An arginine on a loop of the target, a bacterial acetyltransferase, lay against two helices of an 81-residue minibinder. Elsewhere in the site, the binder's N-terminal strand paired with the target's first strand, and its C-terminal tail ran past an acidic loop to a nonpolar patch. All structures and binding effects described here were computed, and they remain estimates until confirmed by experiment.

Target sequence: MHLFAKNSAKLTAYCRIIPEQDGVHIGRVLVTEEARGTGFAKKLMAQALTICQQQWQSENVYVQAQAYLQDFYQSLGFKPISEVYLEDGIPHLDMVKGE

Starting binder: QFGVANDDDPSDRRYLEEIRRFLIPQVSKAVKRLLAAGFDPRIVLRSARAFLYYTLDSAAYAKAKSKGKRYRLHSSLFIEI

Backbone model:
């Protein structure tokens, strides 16, 4: 599933929501420069979490986050479940939001 | 303000094309920033191509996952807070 947000008929934010055997994964999160620093990434993620609950009744939602975004995802209730690792030279970690 | 589109729903094709037209310029901007920051051009371009391919094609995603290529499908490359 693709989740997207528009402002004045223009796309401003995007992510993918992917159901898997271990739960639902959210990835490919992107916010335009115009939407940065406005809390719009938090609004996008809140909508994605609502869809996960309503459509799949998911107990666990996973992200593979860039490490510098750990505090952002923790503010949404995600918790680290791996050490930091490199993906294409960029630090990442796995995180989960569970019930 | 929010919308959803599914790859396997023919009625969503217009949204998928709009998403594609949106993602390509955003990925191009991200590529330029990463190259300016000194990241390896081969890795940056490969990552950008993989991002677009596996994001826009659910069949390609499912095939890659079955072959254990999971790590390239879940990267959150473009968030700014």
């Amino acid at each position: 599933m693709h989740l997207f947000a528009k402002n004045s008929a223009k796309l401003t934010a995007y992510c993918r929501i992917i159901p898997e055997q271990d739960g639902v994964h959210i990835g490919r999160v992107l916010v335009t420069e115009e939407a940065r620093g406005t809390g719009f990434a938090k609004k996008l993620m809140a909508q994605a979490l609502t869809i996960c609950q309503q459509q799949w009744q998911s107990e666990n939602v996973y992200v593979q986050a860039q490490a510098y975004l750990q505090d952002f995802y923790q503010s949404l209730g995600f918790k680290p479940i791996s050490e930091v690792y490199l993906e294409d030279g960029i630090p990442h970690l796995d995180m989960v939001k569970g019930e | 303000q929010f919308g959803v589109a599914n790859d396997d729903d023919p009625s969503d094709r217009r949204y998928l094309e709009e998403i594609r037209r949106f993602l390509i310029p955003q990925v191009s901007k991200a590529v330029k920033r990463l190259l300016a920051a000194g990241f390896d051009p081969r890795i940056v371009l490969r990552s950008a191509r993989a991002f677009l391919y596996y994001t826009l094609d659910s069949a390609a995603y499912a095939k890659a996952k079955s072959k254990g290529k999971r790590y390239r499908l879940h990267s959150s490359l473009f968030i700014e807070i």

The first mutant, carrying the binder changes F22→I and Y71→E, was predicted to bind more weakly than the start. In helix 1, F22 had covered target L11, T12, Y14, L30 and T32, whereas isoleucine reached only L11. In helix 4, Y71 had rested on target E87, and glutamate found no lasting partner. Either loss could have been responsible.

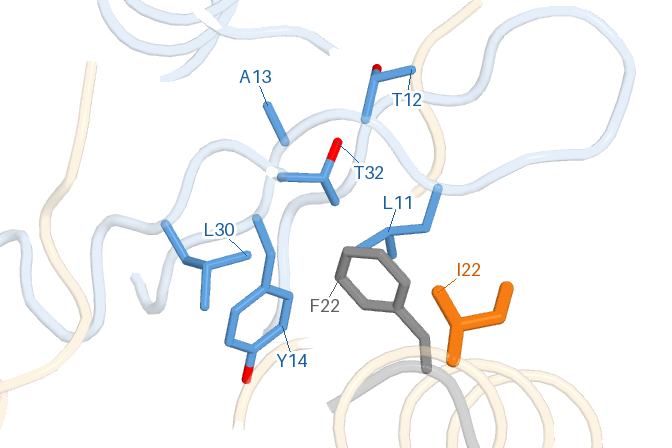
F22→I beside target L11, Y14 and L30, with the old side chain gray, the new one orange and target residues blue. Dashes in these pictures mark polar contacts in a single prediction; a bond that most other predictions lack is treated as absent in the text.

F2→L with E18→K came out behind in the prediction. On the binder's strand, F2 had spanned target L3, A5, K43, L44 and Q47, of which leucine kept only A5 and Q47. Reversing the charge at position 18 in helix 1 also removed a salt bridge to target K6.

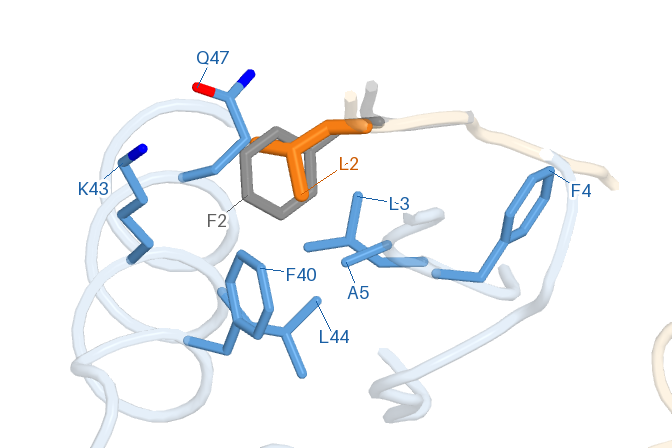
F2→L among target L3, A5, K43, L44 and Q47.

Combining R72→L and E80→Q left predicted binding about the same, and the start remained the running best. Position 72 in helix 4 lost its backbone hydrogen bond with target R28. In the tail, glutamine traded a salt bridge to target R36 for a hydrogen bond and added a backbone bond to target V31, which may have compensated.

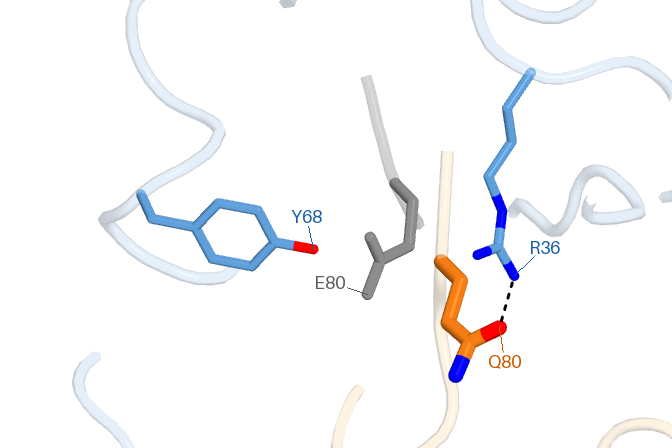
E80→Q near target R36 and Y68, with the old binder laid onto the new pose.

L16→E and R72→E together were predicted to destabilize the complex. L16 in helix 1 had lain against target H2, but glutamate made no stable contact, and position 72 again lost its bond with target R28. Since that loss had been tolerated in the preceding mutant, removing the nonpolar leucine was the likelier cause.

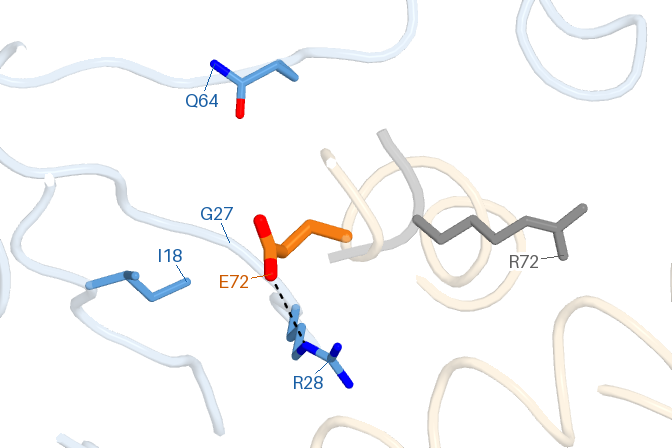
R72→E near target I18, R28 and Q64, with the old binder superposed on the new pose.

The mutant with G3→Y and S58→P was predicted to bind more tightly and became the running best. Tyrosine kept the strand's backbone pairing with target F4 and added side-chain packing on target F4 and K6, which glycine could not supply. Position 58 in helix 3 had no steady contact before or after. The new packing was thus a plausible source of the gain, although proline may have helped by shaping the binder.

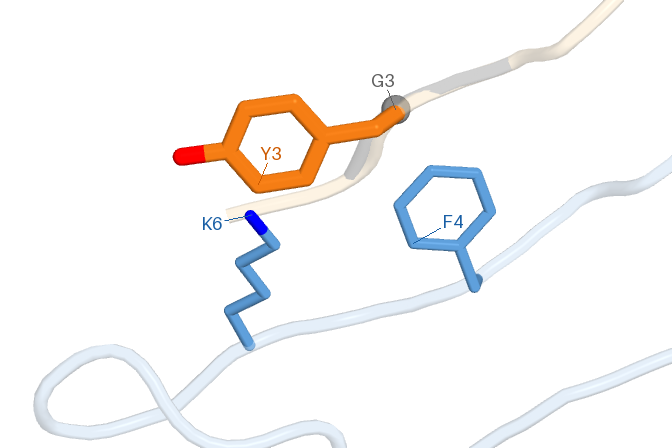
G3→Y beside target F4 and K6.

On this new background, R33→H, K65→I and F78→N came out behind in the prediction. Histidine removed a positive charge in helix 1 from the vicinity of target R36, in principle a relief. However, isoleucine in helix 3 could not reproduce the hydrogen bond from K65 to the backbone of target P19, which may have cost more. Tail position 78 only grazed the target in either form.

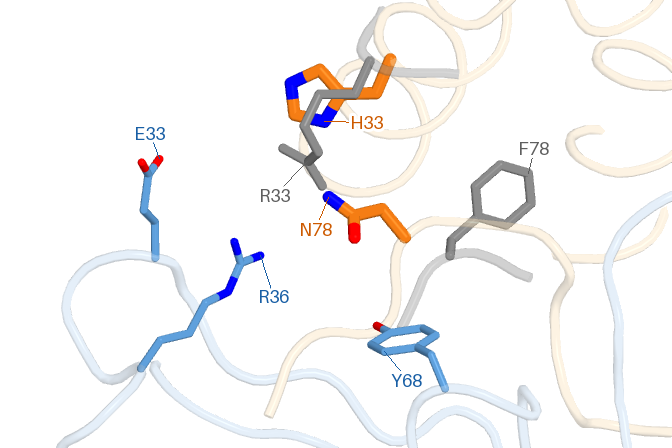
F78→N and R33→H with target E33, R36 and Y68.

Weaker binding was predicted for Q1→E, F51→L and Y71→W. Position 1 kept its backbone pairing with target K6. In helix 2, leucine retained the contact of F51 with target R28 but not with L30, while tryptophan at 71 lost the packing on target E87. These two losses offered the simplest explanation.

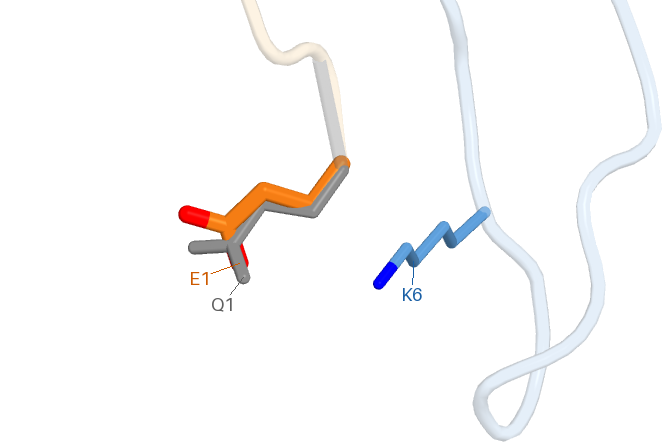
Q1→E beside target K6.

L16→Y, L23→W and Y61→W were predicted to destabilize the complex. All three larger side chains kept their target partners: H2 for position 16, Y14 for 23, and R16 and I18 for 61. W23 also reached target L30, but binder F51 lost that contact and binder H74 lost a hydrogen bond to target E20. The added bulk may have displaced its neighbours.

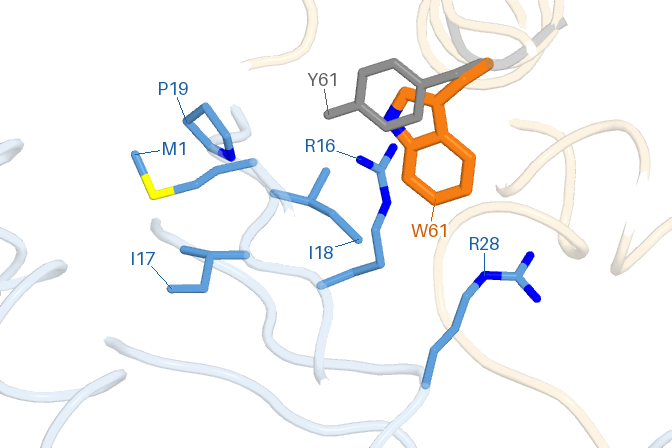
Y61→W near target R16 and I18.

A mutant combining F2→A, L73→F and L77→V was predicted to bind more weakly. Alanine only brushed the surface that F2 had covered, and valine in the tail gave up a backbone hydrogen bond with target Q66 and packing on target I90. In helix 4, F73 gained packing on target I18, E20, H25 and Q64, apparently too little to make up the difference.

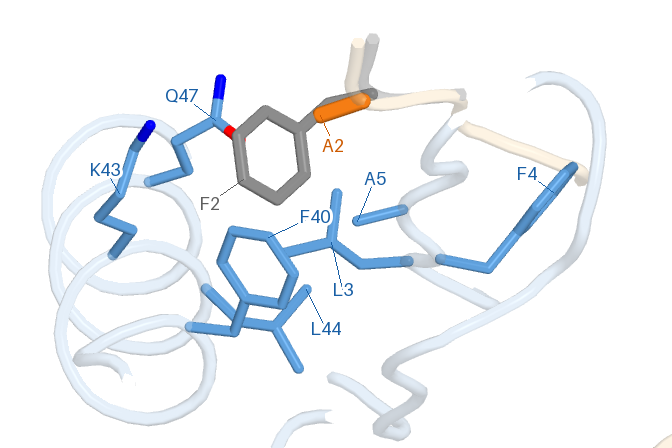
F2→A among target L3, A5, L44 and Q47.

F22→L, E80→Q and I81→V fell behind the running best in the prediction. Like isoleucine before it, leucine at 22 held only target L11, suggesting that this broad patch suited a flat ring. Q80 lost the salt bridge to target R36, while the terminal valine preserved the contacts of I81 with target A41, L69 and F72.

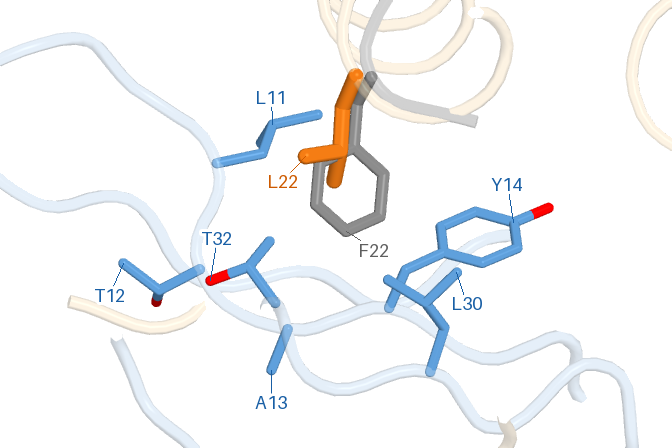
F22→L beside target L11, T12, A13, Y14 and T32.

With Y3→V, Y61→F and I81→V, the design was predicted to bind more weakly. Each new residue kept the target partners of the old one, and only a hydrogen bond from binder D7 to the backbone of target M1 disappeared. The contacts did not clearly explain the result, although all three side chains were smaller.

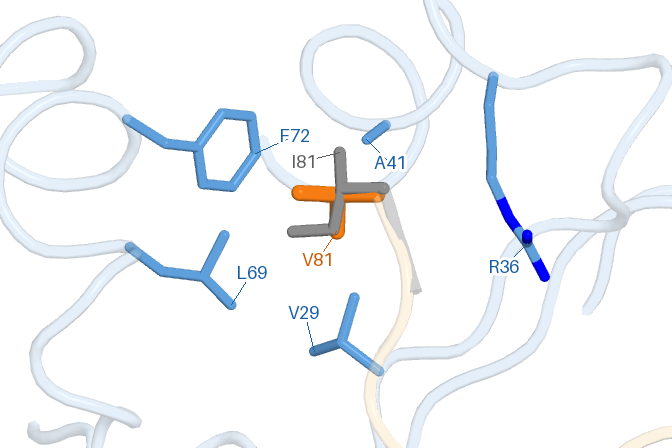
I81→V near target A41, L69 and F72.

The tail changes L77→K and I79→T were predicted to stabilize the complex, and both were carried forward. Lysine kept leucine's backbone bond with target Q66 and its packing on target I90, and added salt bridges to target E87 and D88. A long aliphatic chain with a positive tip appeared well matched to this acidic loop, though its effect was not isolated. T79 stayed on target V29, left target L69, and moved its backbone hydrogen bond from target Y68 to Q66.

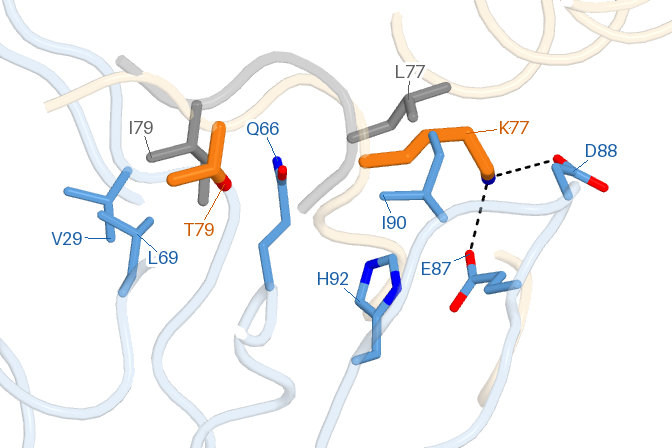
L77→K and I79→T with target V29, Q66, E87, D88 and I90.

Y71→T, L73→P and S75→L came out far behind this running best in the prediction. Positions 71 and 73 had little contact before or after, while leucine at loop position 75 lost serine's hydrogen bond to target E87. Binder T55 and Y61 also lost contacts with target R16. Proline, which lacks a backbone amide hydrogen, may have distorted helix 4 and shifted the surrounding interface.

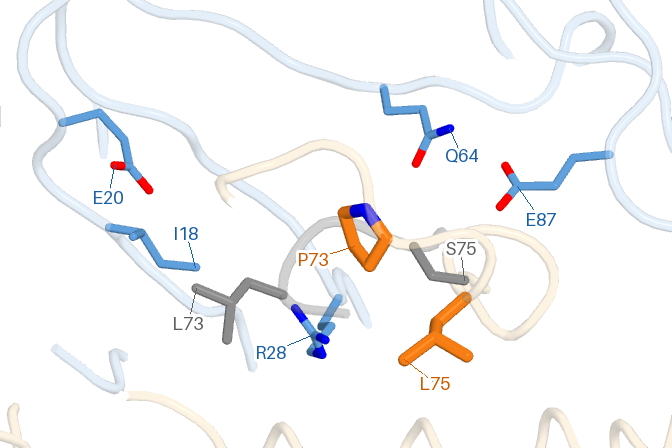
S75→L and L73→P near target R28, Q64 and E87.

The reversions Y3→G and K77→L, together with T79→V, were predicted to weaken binding. Glycine forfeited the packing on target F4 and K6, and leucine the salt bridges to target E87 and D88. Valine kept threonine's contacts with target V29 and Q66, so the reversions were the more probable cause.

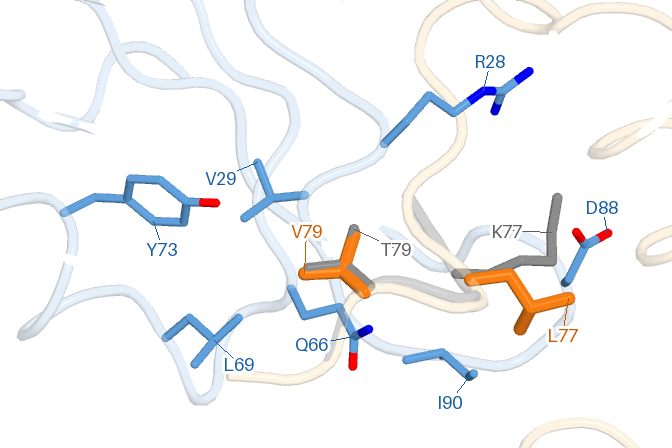
K77→L and T79→V with target V29, Q66, D88 and I90.

L23→T with H74→Q came out about level in the prediction and was not retained. Threonine in helix 1 still lay on target Y14 and also reached target L30. In helix 4, glutamine switched histidine's hydrogen bond from target E20 to H25, and exchanged packing on target I18 for Q64. These trades seemed roughly to cancel.

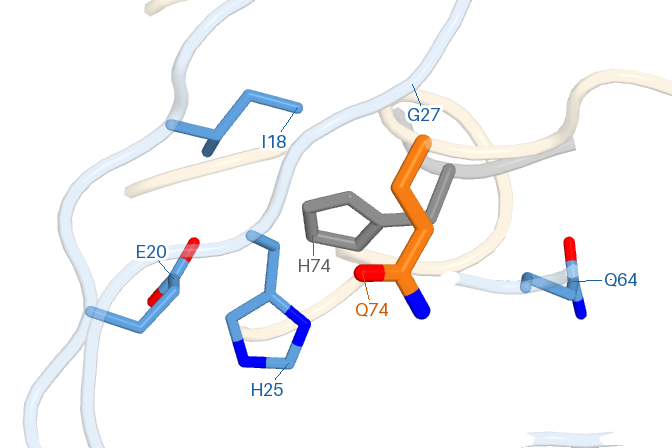
H74→Q among target I18, E20, H25 and Q64.

E18→L, H74→R and T79→V made no clear difference to predicted binding, leaving the running best in place. L18 lost the salt bridge to target K6 but packed against target A9 and L11. R74 made only glancing contacts where histidine had packed and hydrogen-bonded, and V79 added contact with target R28. New packing may have offset the lost polar bonds.

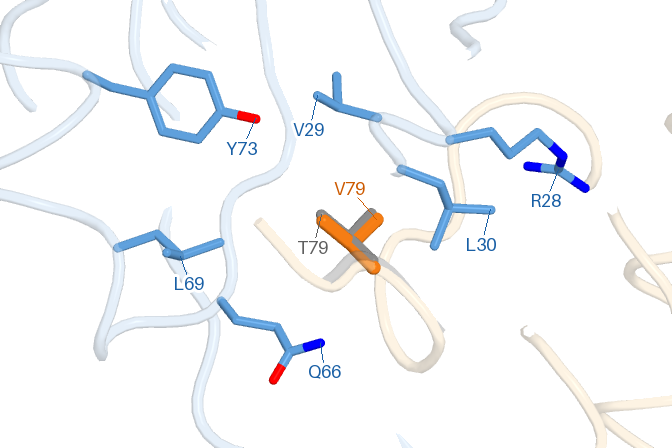
T79→V beside target R28, V29 and Q66.

The pair F2→I and E18→K was predicted to destabilize the complex. Isoleucine retained only target L3 and Q47 from the surface under F2, and K18 replaced the salt bridge to target K6 with a like charge close by. This echoed the earlier leucine and lysine pair, and again the two effects could not be separated.

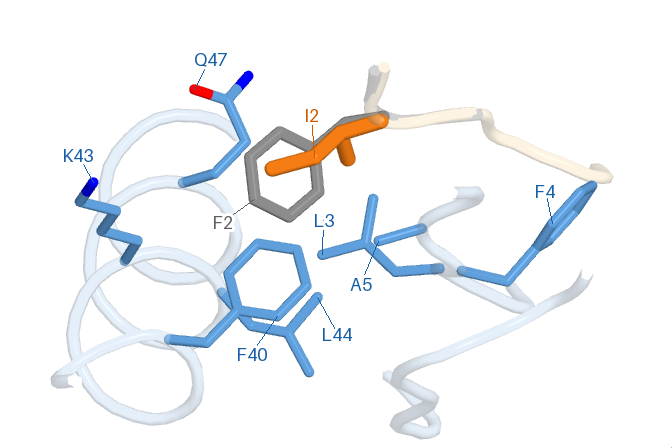
F2→I among target L3, A5, K43, L44 and Q47.

S47→L, R72→E and I81→V came out ahead in the prediction, and this mutant became the running best. In helix 2, leucine replaced serine's hydrogen bond to target D88 with packing on the same residue. E72 kept the backbone bond with target R28, and V81 lost target V31 but held the rest of its patch. Binder Y71 gained a hydrogen bond and packing with target D88, and binder K65 a salt bridge to target E20. Both R72→E and I81→V had appeared in mutants that fell behind, which pointed to L47 or the new background without proving either.

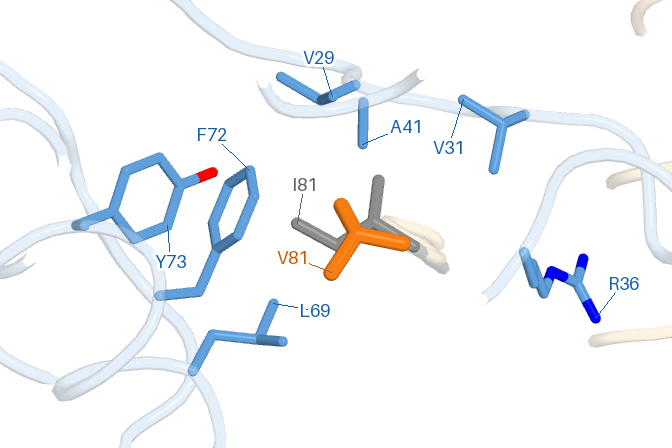
I81→V among target V29, V31, A41, L69 and F72.

E18→L, L73→P and T79→V gave a mutant predicted to bind far more weakly. L18 lost target K6 and L11 in exchange for A9, P73 lost the backbone bond with target R28, and V79 gained packing on R28 but lost its bond with target Q66. Because E18→L and T79→V had been tolerated together earlier, proline in helix 4 was the leading suspect.

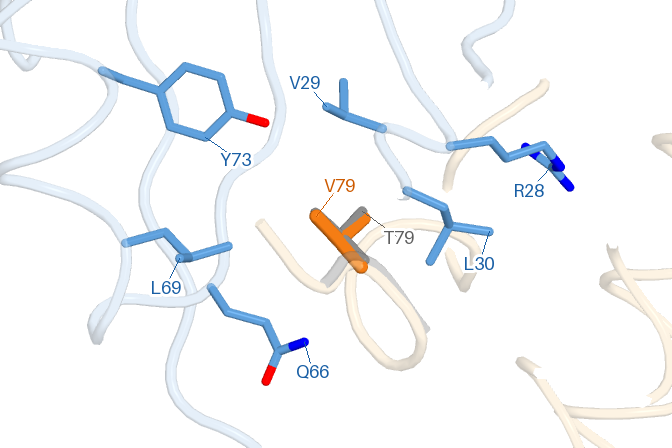
T79→V near target R28, V29, Q66 and L69.

The best design overall carried G3→Y, S47→L, S58→P, R72→E, L77→K, I79→T and I81→V, and it came out far ahead of the start in the prediction.

Final binder: QFYVANDDDPSDRRYLEEIRRFLIPQVSKAVKRLLAAGFDPRIVLRLARAFLYYTLDPAAYAKAKSKGKRYELHSSKFTEV

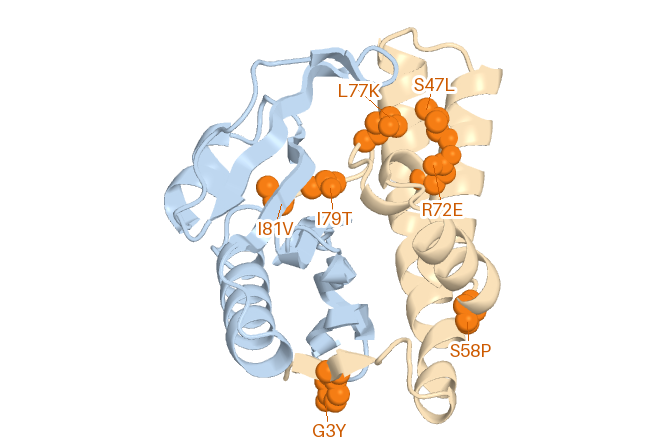
The final complex, with the target pale blue, the binder pale orange and side chains that differ from the start as orange spheres.

Taken together, the predictions favored a binder strand paired with the target's first strand and bearing aromatic side chains: F2 between that strand and the target helix carrying L44, and Y3 over target F4 and K6. In helix 1 they favored phenylalanine at 22, across the patch around target L11 and Y14. At the target's acidic loop, they favored lysine at 77 for salt bridges to E87 and D88, with binder L47 and Y71 packed alongside. The rest of the tail supplied backbone hydrogen bonds, an acid at 80 facing target R36, and a branched nonpolar residue at 81 against target A41, L69 and F72.

Because every mutant combined changes, these assignments remained inferences. On that basis, the predictions disfavored smaller aliphatic residues at binder positions 2 and 22, a positive charge at 18 beside target K6, an acid at 16, and enlarging 16, 23 and 61 together. The clearest thing to avoid was proline at 73, which was present in both of the largest predicted losses.